Changing a nanobody against a PepSY-like protein

The starting design is a nanobody that lies across the strands of a beta-lactamase-inhibitor-like PepSY-like domain-containing protein from Chitinophagaceae, mainly through its CDR1 and CDR2 loops. Every structure and outcome here is computed, so however reasonable an effect on binding looks, it has not been measured.

Target: MELKPTYGIGDFKFGMKAADVIAKLGKPDKMYEDEEDENELIYQYNKSKLKFTFYQDHDGKLGYITCSNPTLTYQGKSVIQAPVEVVINEVFGNIQDWQEEDYNSFTTYISEKQWLVINAEYDEVTDIELGVPVKNDEEYDWR

Starting nanobody: DVQLVESGGGLVQPGGSLRLSCAASESILSILRLAWYRQGPGEQRELVAVITLGNKRKYADSVKGRFTISRDNAKNMVYLLMSNLRPEDTAVYYCNRGKDGPWGQGTQVTVSS

A model of the two together, with the target as the first chain:
Amino acid sequence: MELKPTYGIGDFKFGMKAADVIAKLGKPDKMYEDEEDENELIYQYNKSKLKFTFYQDHDGKLGYITCSNPTLTYQGKSVIQAPVEVVINEVFGNIQDWQEEDYNSFTTYISEKQWLVINAEYDEVTDIELGVPVKNDEEYDWR
Amino acid sequence: DVQLVESGGGLVQPGGSLRLSCAASESILSILRLAWYRQGPGEQRELVAVITLGNKRKYADSVKGRFTISRDNAKNMVYLLMSNLRPEDTAVYYCNRGKDGPWGQGTQVTVSS
């Protein structure tokens, strides 16, 4: 399952509808709306370790994906459960705009250009988050 | 540049609750991570809570279980719900996208009997 910054993860592309995800993975283990923003519909899949956010005010389009599945790859290399220093410097060595914040055993690396968040605990990547790009700070860039 | 303005601070008794608000001057859709920080008297500014655009939340150990960060992207708002407040939570609270500023004025929270 390949991470494709700005486009999606594996077979899950930004702009897909919830029905398209169900056709591939079946019924989610959890389905709920965000407590603060009712426009965000969340589907959670425990086996595949994926969470999908659909933007209901944007025609129900898939706009955000969280993944903690160890089968995730970037350019054929493992990301989840790998040492974060290897992931940042070698796997994502082509990314130069990391913003790092370290807080005890928790670290977050953010690339605004790639719309990518890497979360690590105890120097090991625990999950990634990927968002659909926003153009002009106002509109989702559905590709 | 987006401007973040904190509000909702005040004087509260130990064990009390407050909800802090952070209003953005522009859309926060392009901001993958937002956080609350605090600075107590004579102390350095410290991270309190983080929220990502995907609603992943992390907390400082000193506030875990008592504080809740949330964001409403449609309203360009970030919130910090503080409960079971203690005197050591007394600080100026800041909302920011990163640790390097620029910093707003913050909102004062004072926990005292």

Numbering runs sequentially along each chain. The binder's L32 rests on a hydrophobic patch formed by target I110, W115 and V117, while its R33, K56, K58 and R97 pair with target E101, D127, E121 and E112, respectively. Each mutant is built from and compared with the template, the best design so far.

1. What happens with G to D at position 54 and R to L at position 57? Predicted binding is much weaker. In CDR2, G54 grazes target K51, Y64 and E129, and R57 grazes target D34. The mutant cannot be placed reliably, though an aspartate near E129 could plausibly cause both crowding and repulsion.

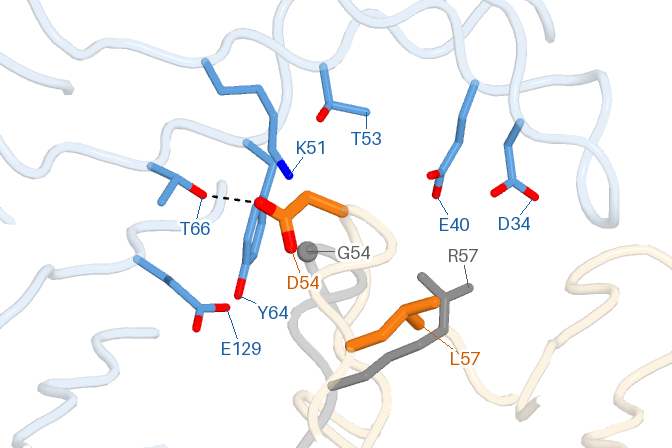
G to D at position 54 and R to L at position 57, with old side chains gray, new ones orange and target residues, including D34, K51 and E129, blue. Here and below, any dashes link polar atoms that lie close in one sampled model; a bond that most other predictions lack is treated as absent in the text.

2. How about N to F at position 55 with R to Q at position 97? The prediction is essentially unchanged, and the template stays. F55 lies against target D34 and E40 where N55 made hydrogen bonds, and Q97 in CDR3 gives up the salt bridge to target E112. Either these differences matter little or they offset each other.

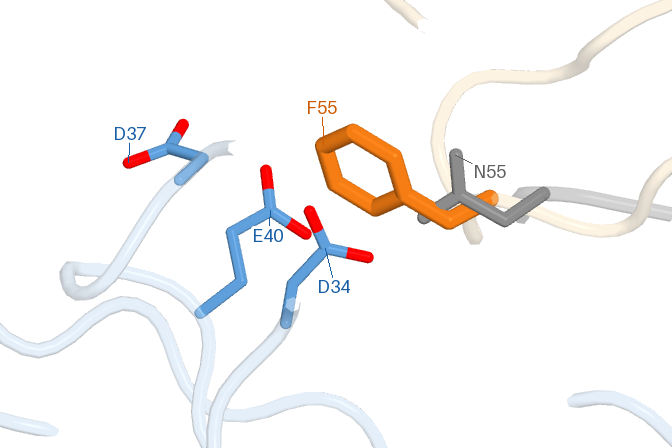
N to F at position 55, beside target D34, D37 and E40.

3. What do T to K at position 52 and G to L at position 54 do? They make a far poorer predicted binder, with no dependable pose. The template's T52 hydrogen-bonds to target E129, and G54 sits close by. Lysine might seem to suit that acid, but there may be too little room for the larger side chains.

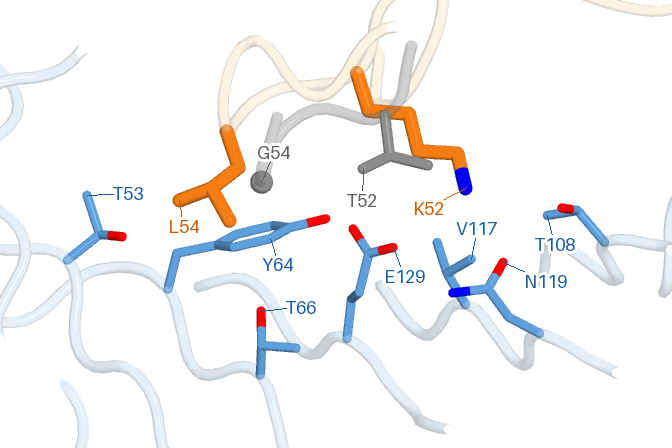
T to K at position 52 and G to L at position 54, near target Y64 and E129.

4. How does L to E at position 32 fare with G to K at position 54? The mutant comes out behind in the prediction, and its placement is uncertain. Glutamate in CDR1 would bring a charge to the hydrophobic patch that L32 covers, while lysine adds bulk near target K51. Either could be responsible.

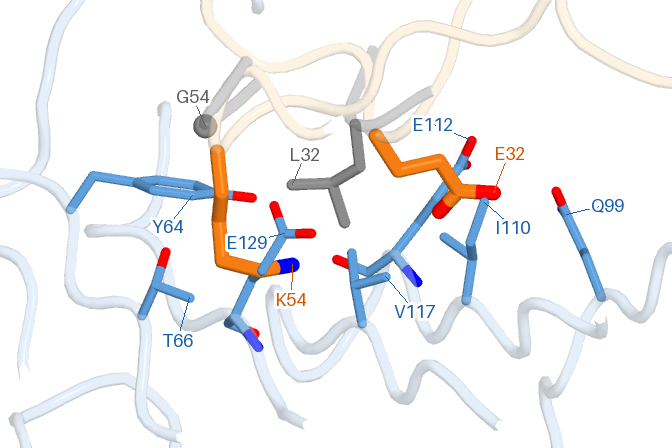
L to E at position 32 and G to K at position 54, overlaid on the template's pose by target Y64, I110, V117 and E129.

5. What follows from L to R at position 29 and N to Y at position 55? Predicted binding is much stronger, and this becomes the template. Where L29 touched target V134 and Y140, R29 forms salt bridges with target D37, E40 and D57 and leans on the target's Y55. The binder's new Y55 keeps a hydrogen bond to target E40 and also presses against it. Elsewhere, the binder's G54 backbone gains hydrogen bonds to target K51 and E129, and its R33 trades the salt bridge with target E101 for a hydrogen bond to T108. Matching an acidic cluster with arginine is an appealing explanation, but the two changes share the credit.

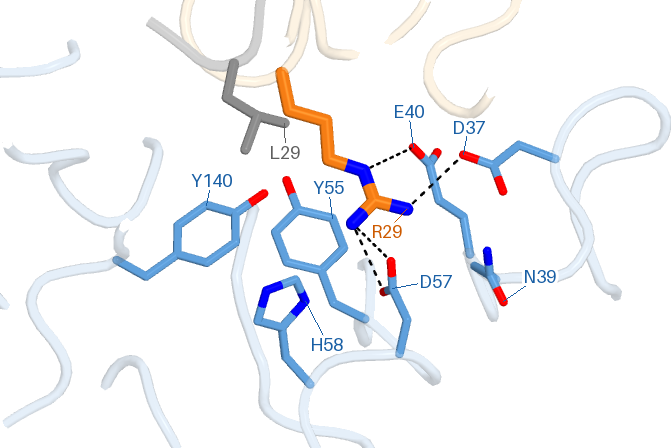
L to R at position 29, among target D37, E40, Y55 and D57.

6. What comes of L to A at position 32 plus Y to E at position 59? The modelled interaction gets much weaker, and no trustworthy pose emerges. Alanine is probably too short to cover target I110, W115 and V117. E59 also adds negative charge near an acidic target, where tyrosine brushed the target's Y103 and F106.

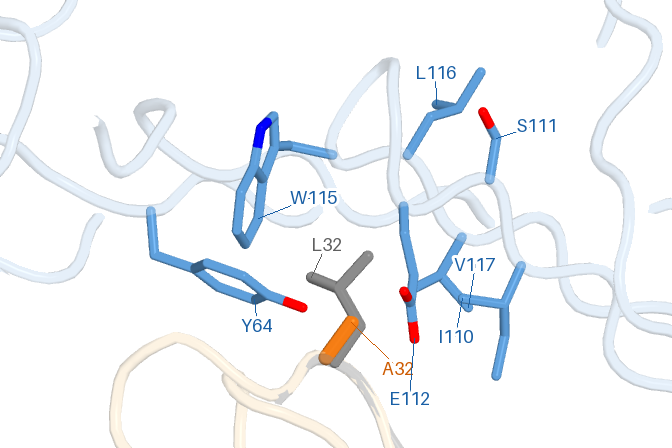
L to A at position 32, with target I110, W115 and V117.

7. And L to K at position 32 with L to Y at position 53? This pair falls far behind in the prediction and lacks a reliable pose. The template's leucines contact the target's hydrophobic patch and Y64, surfaces that may suit neither a charge at 32 nor a large ring at 53.

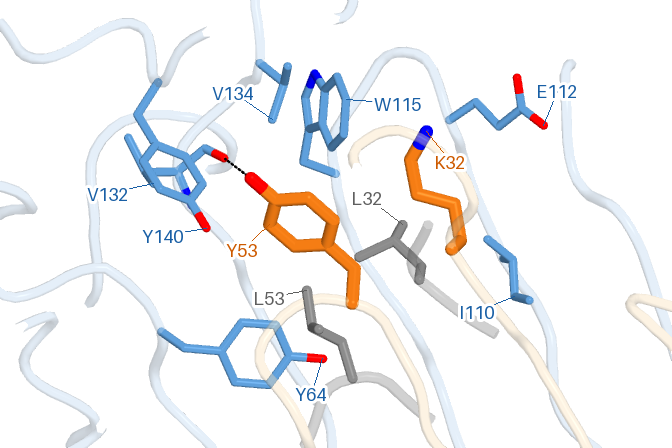
L to K at position 32 and L to Y at position 53, near target Y64, I110 and W115.

8. What about L to W at position 32 and K to T at position 56? The result is a much poorer predicted binder. W32 touches the same patch as leucine, though perhaps with a worse fit. T56 hydrogen-bonds to target E129 but gives up lysine's salt bridge to D127, and the binder's G54 loses its backbone bond to E129.

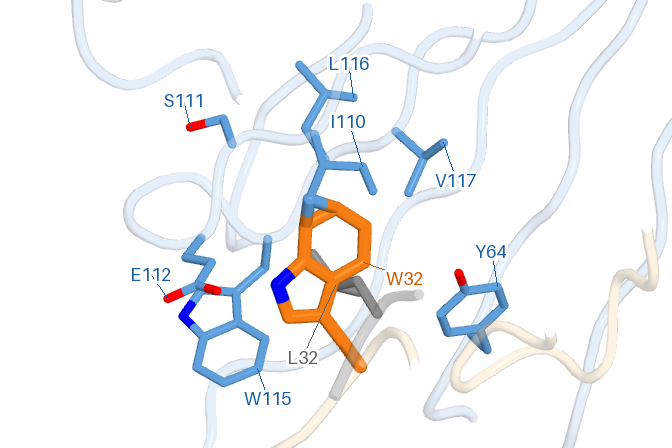
L to W at position 32, against target I110, W115 and V117.

9. Where do G to L at position 54 and K to L at position 58 lead? To much weaker predicted binding. L54 touches target T53 and Y64 in place of glycine's backbone hydrogen bonds to K51 and E129. L58 stays on target F106 but cannot pair with E121. The added hydrophobic contact apparently does not repay these polar losses.

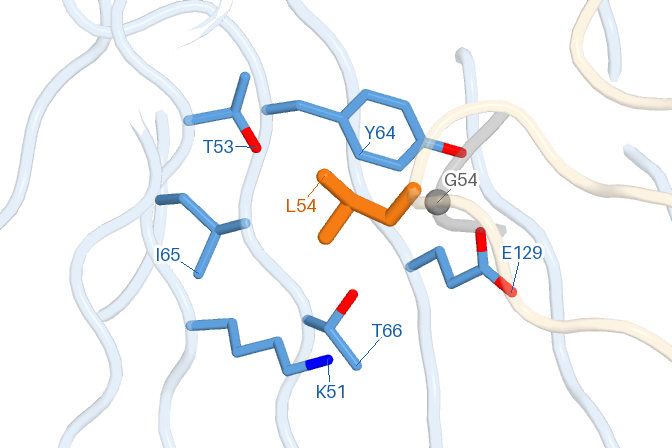
G to L at position 54, with target K51, T53, Y64 and E129.

10. What is the effect of T to S at position 52, L to M at position 53 and Y to L at position 55? The modelled interaction gets weaker. S52 keeps the hydrogen bond to target E129 without threonine's packing, and M53 still meets target Y64. L55 contacts target D34 and gives up E40. The smaller side chains at 52 and 55 may loosen the loop's fit.

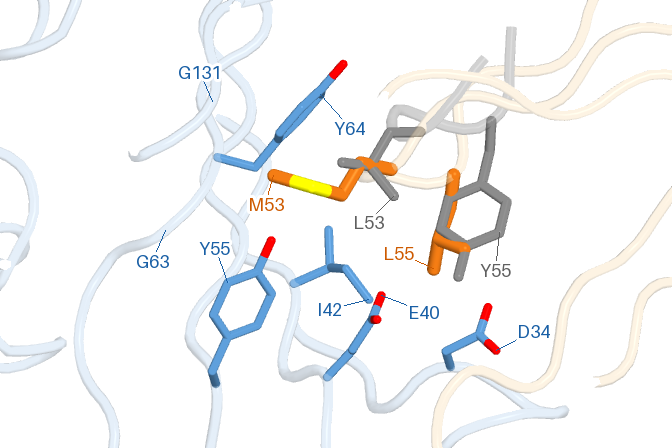
L to M at position 53 and Y to L at position 55, by target D34, E40 and Y64.

11. How do T to N at position 52 and Y to N at position 55 turn out? They come out far behind in the prediction. N52 hydrogen-bonds to target E129, and N55 to target D34 and E40, but their predecessors' packing on E129 and E40 is gone, as are the binder's G54 backbone bonds. Side-chain hydrogen bonds alone seem insufficient here.

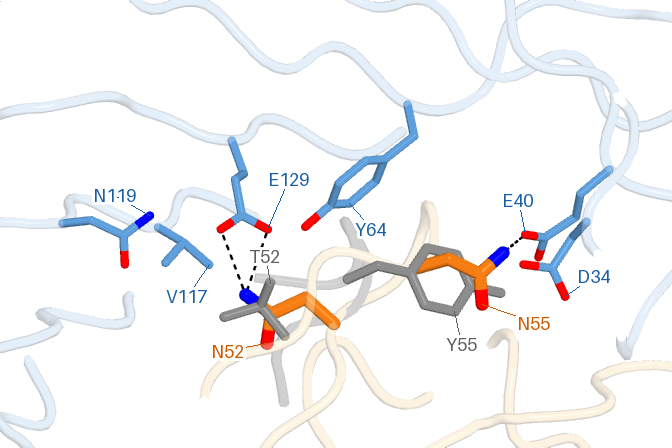
Y to N at position 55 and T to N at position 52, with target D34, E40 and E129.

12. What if R to V at position 33 joins L to F at position 53 and K to R at position 56? Predicted binding is weaker. V33 retains target I110 but no longer reaches E101 or T108. F53 spreads beyond target Y64, and R56 preserves the salt bridge to target D127. The binder's G54 again loses its backbone bonds, which may help outweigh the extra packing.

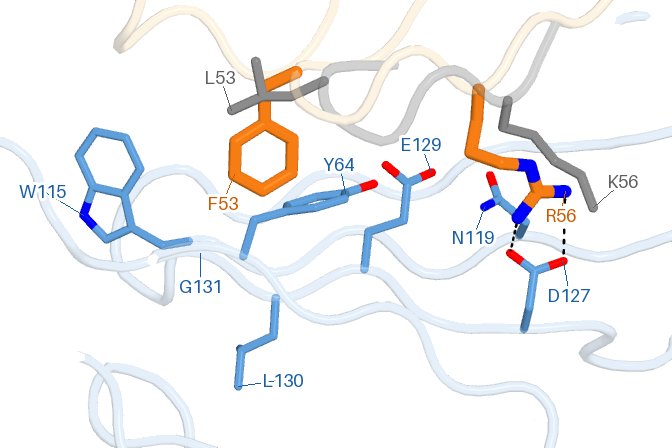
L to F at position 53 and K to R at position 56, near target Y64, D127 and E129.

13. What do S to D at position 30 and G to I at position 54 bring? A far poorer predicted binder, whose pose is unresolved. S30 lies on target V134, near D137, which could repel an aspartate. Branched isoleucine could also obstruct the close backbone approach that glycine allows.

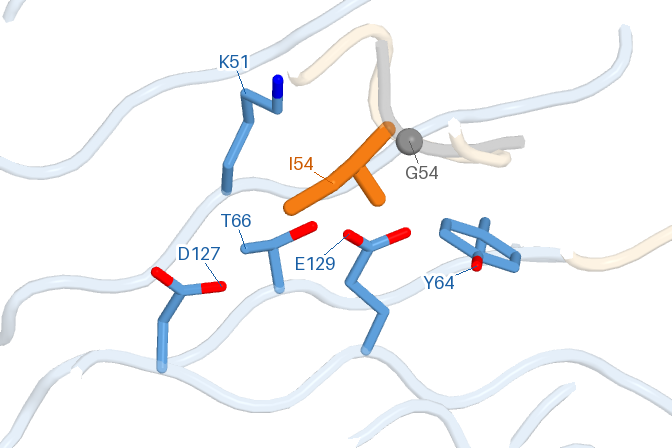
G to I at position 54, overlaid on the template's pose beside target K51, Y64 and E129.

14. How does a mutant fare with L to M at position 32, L to Y at position 53 and Y to L at position 59? Its modelled interaction is much weaker. M32 leaves target V117 for E112 and L116, Y53 extends to target W115 and G131, and L59 makes no lasting contact. The nanobody shifts and its R29 loses target D57, suggesting that the new contacts disturb the wider fit.

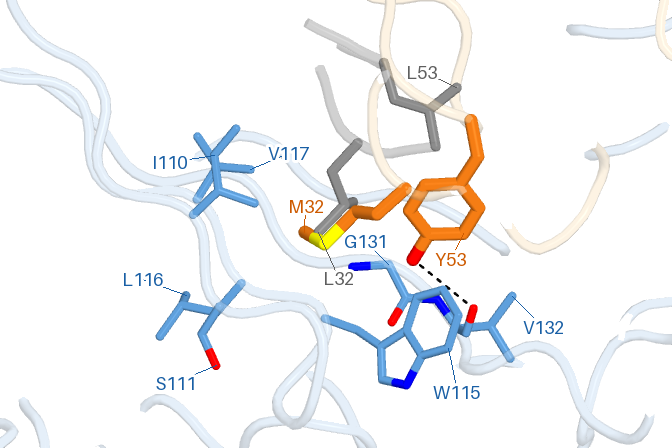
L to M at position 32 and L to Y at position 53, with target I110, W115 and G131.

15. What happens with S to R at position 30 and Y to L at position 59? The mutant comes out ahead in the prediction and becomes the template. R30 keeps serine's contact with target V134 and engages D137 through a salt bridge and a hydrogen bond to its backbone. The binder's K56 also gains a salt bridge to target E121. Since L59 has no stable partner, arginine is the likelier contributor, though it is not tested alone.

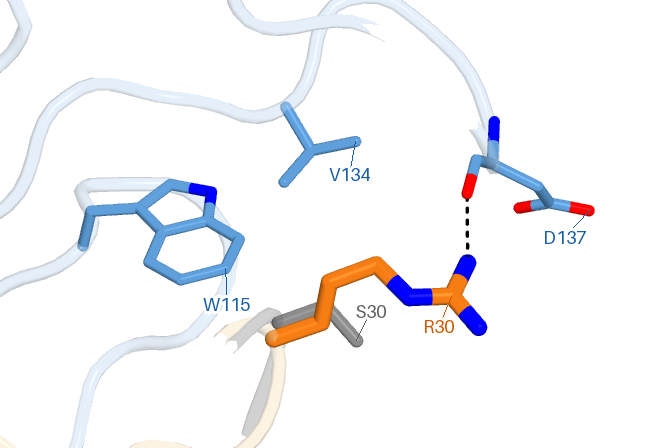
S to R at position 30, beside target W115, V134 and D137.

16. What about V to M at position 50 with L to Y at position 53? Predicted binding becomes much weaker. M50 adds target Y103 to valine's contact with F106, and Y53 adds target G131 to Y64. Meanwhile, the binder's R29, L32 and G54 lose contacts with target Y55, Y64 and K51, respectively. The added bulk may unseat these residues.

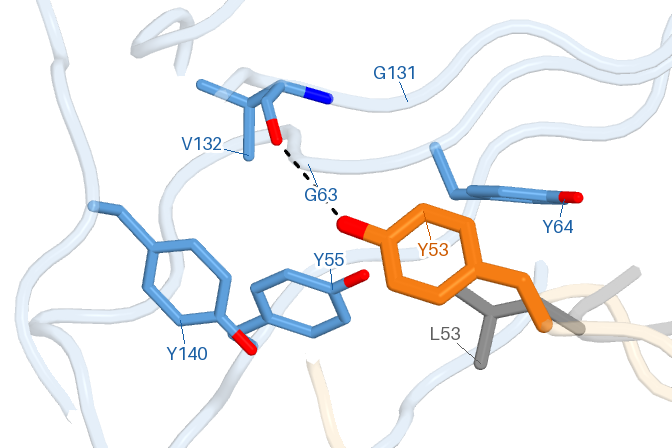
L to Y at position 53, near target Y55, Y64 and G131.

17. What results from R to K at position 33 and T to L at position 52? The mutant is a much poorer predicted binder. K33 forms a salt bridge with target E101 but lacks arginine's hydrogen bond to T108. L52 still touches target E129 without being able to hydrogen-bond to it, and covering a carboxylate that way is probably costly.

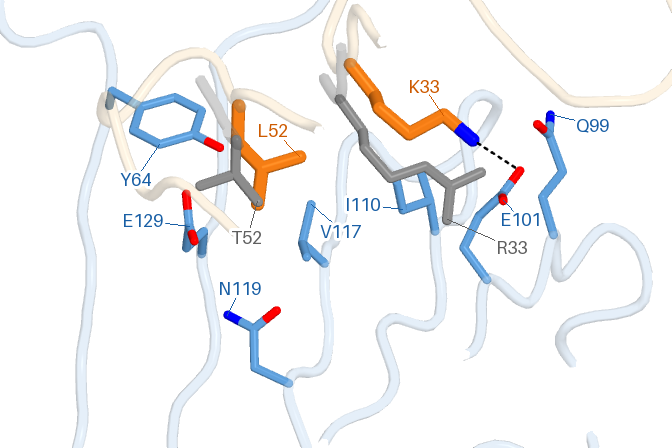
R to K at position 33 and T to L at position 52, with target E101, I110 and E129.

18. How do K to Y at position 58, L to Y at position 59 and G to Y at position 98 turn out? The modelled interaction gets stronger, and all three are kept. Y58 replaces the salt bridge to target E121 with a hydrogen bond and extends its packing from F106 and E121 to T108 and N119. Y59 restores a light touch on target Y103 and F106. In CDR3, where glycine only skimmed target E101, Y98 rests on Q99 and hydrogen-bonds to E112. Tyrosine's mix of broad ring and polar tip probably suits 58 and 98, though their contributions cannot be separated.

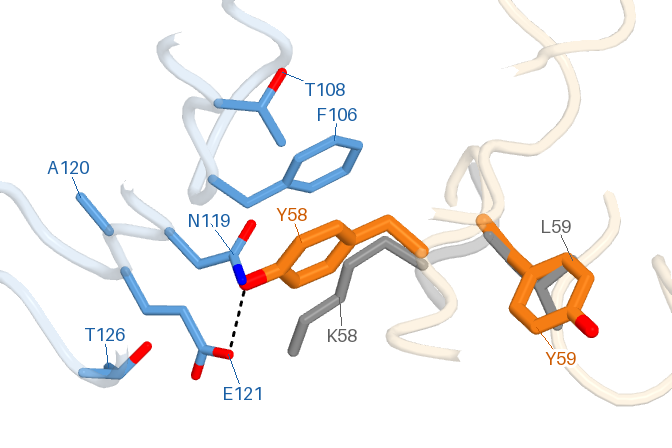
K to Y at position 58 and L to Y at position 59, by target F106, T108, N119 and E121.

That mutant is the best design overall, with far stronger predicted binding than the start. It differs by R29, R30, Y55, Y58 and Y98, with position 59 back at its original tyrosine.

Final nanobody: DVQLVESGGGLVQPGGSLRLSCAASESIRRILRLAWYRQGPGEQRELVAVITLGYKRYYADSVKGRFTISRDNAKNMVYLLMSNLRPEDTAVYYCNRYKDGPWGQGTQVTVSS

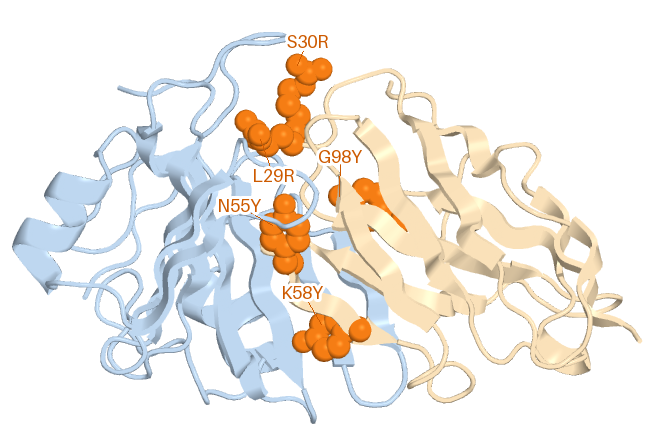
The final complex, with the target pale blue, the binder pale orange and side chains that differ from the start as orange spheres.

For this target, the predictions favor a binder that covers the hydrophobic patch and supplies partners for the surrounding acids. In CDR1, that means arginine at 29 for target D37, E40 and D57, at 30 for D137 and at 33 for E101 and T108, with leucine at 32 on I110, W115 and V117. In CDR2, they favor threonine at 52 for target E129, leucine at 53 for Y64, glycine at 54 for backbone bonding and a positive charge at 56 for D127. Tyrosines at 55, 58 and 98 combine packing with hydrogen bonds to target glutamates.

Because the changes come in groups, each preference is an inference. Still, every mutant that replaces the binder's L32, T52, L53 or G54 falls behind. The predictions argue against a charge or a different shape at 32, aromatic rings at 53, side chains at 54, and extra contact bought at the expense of the hydrogen bonds to target K51 and E129.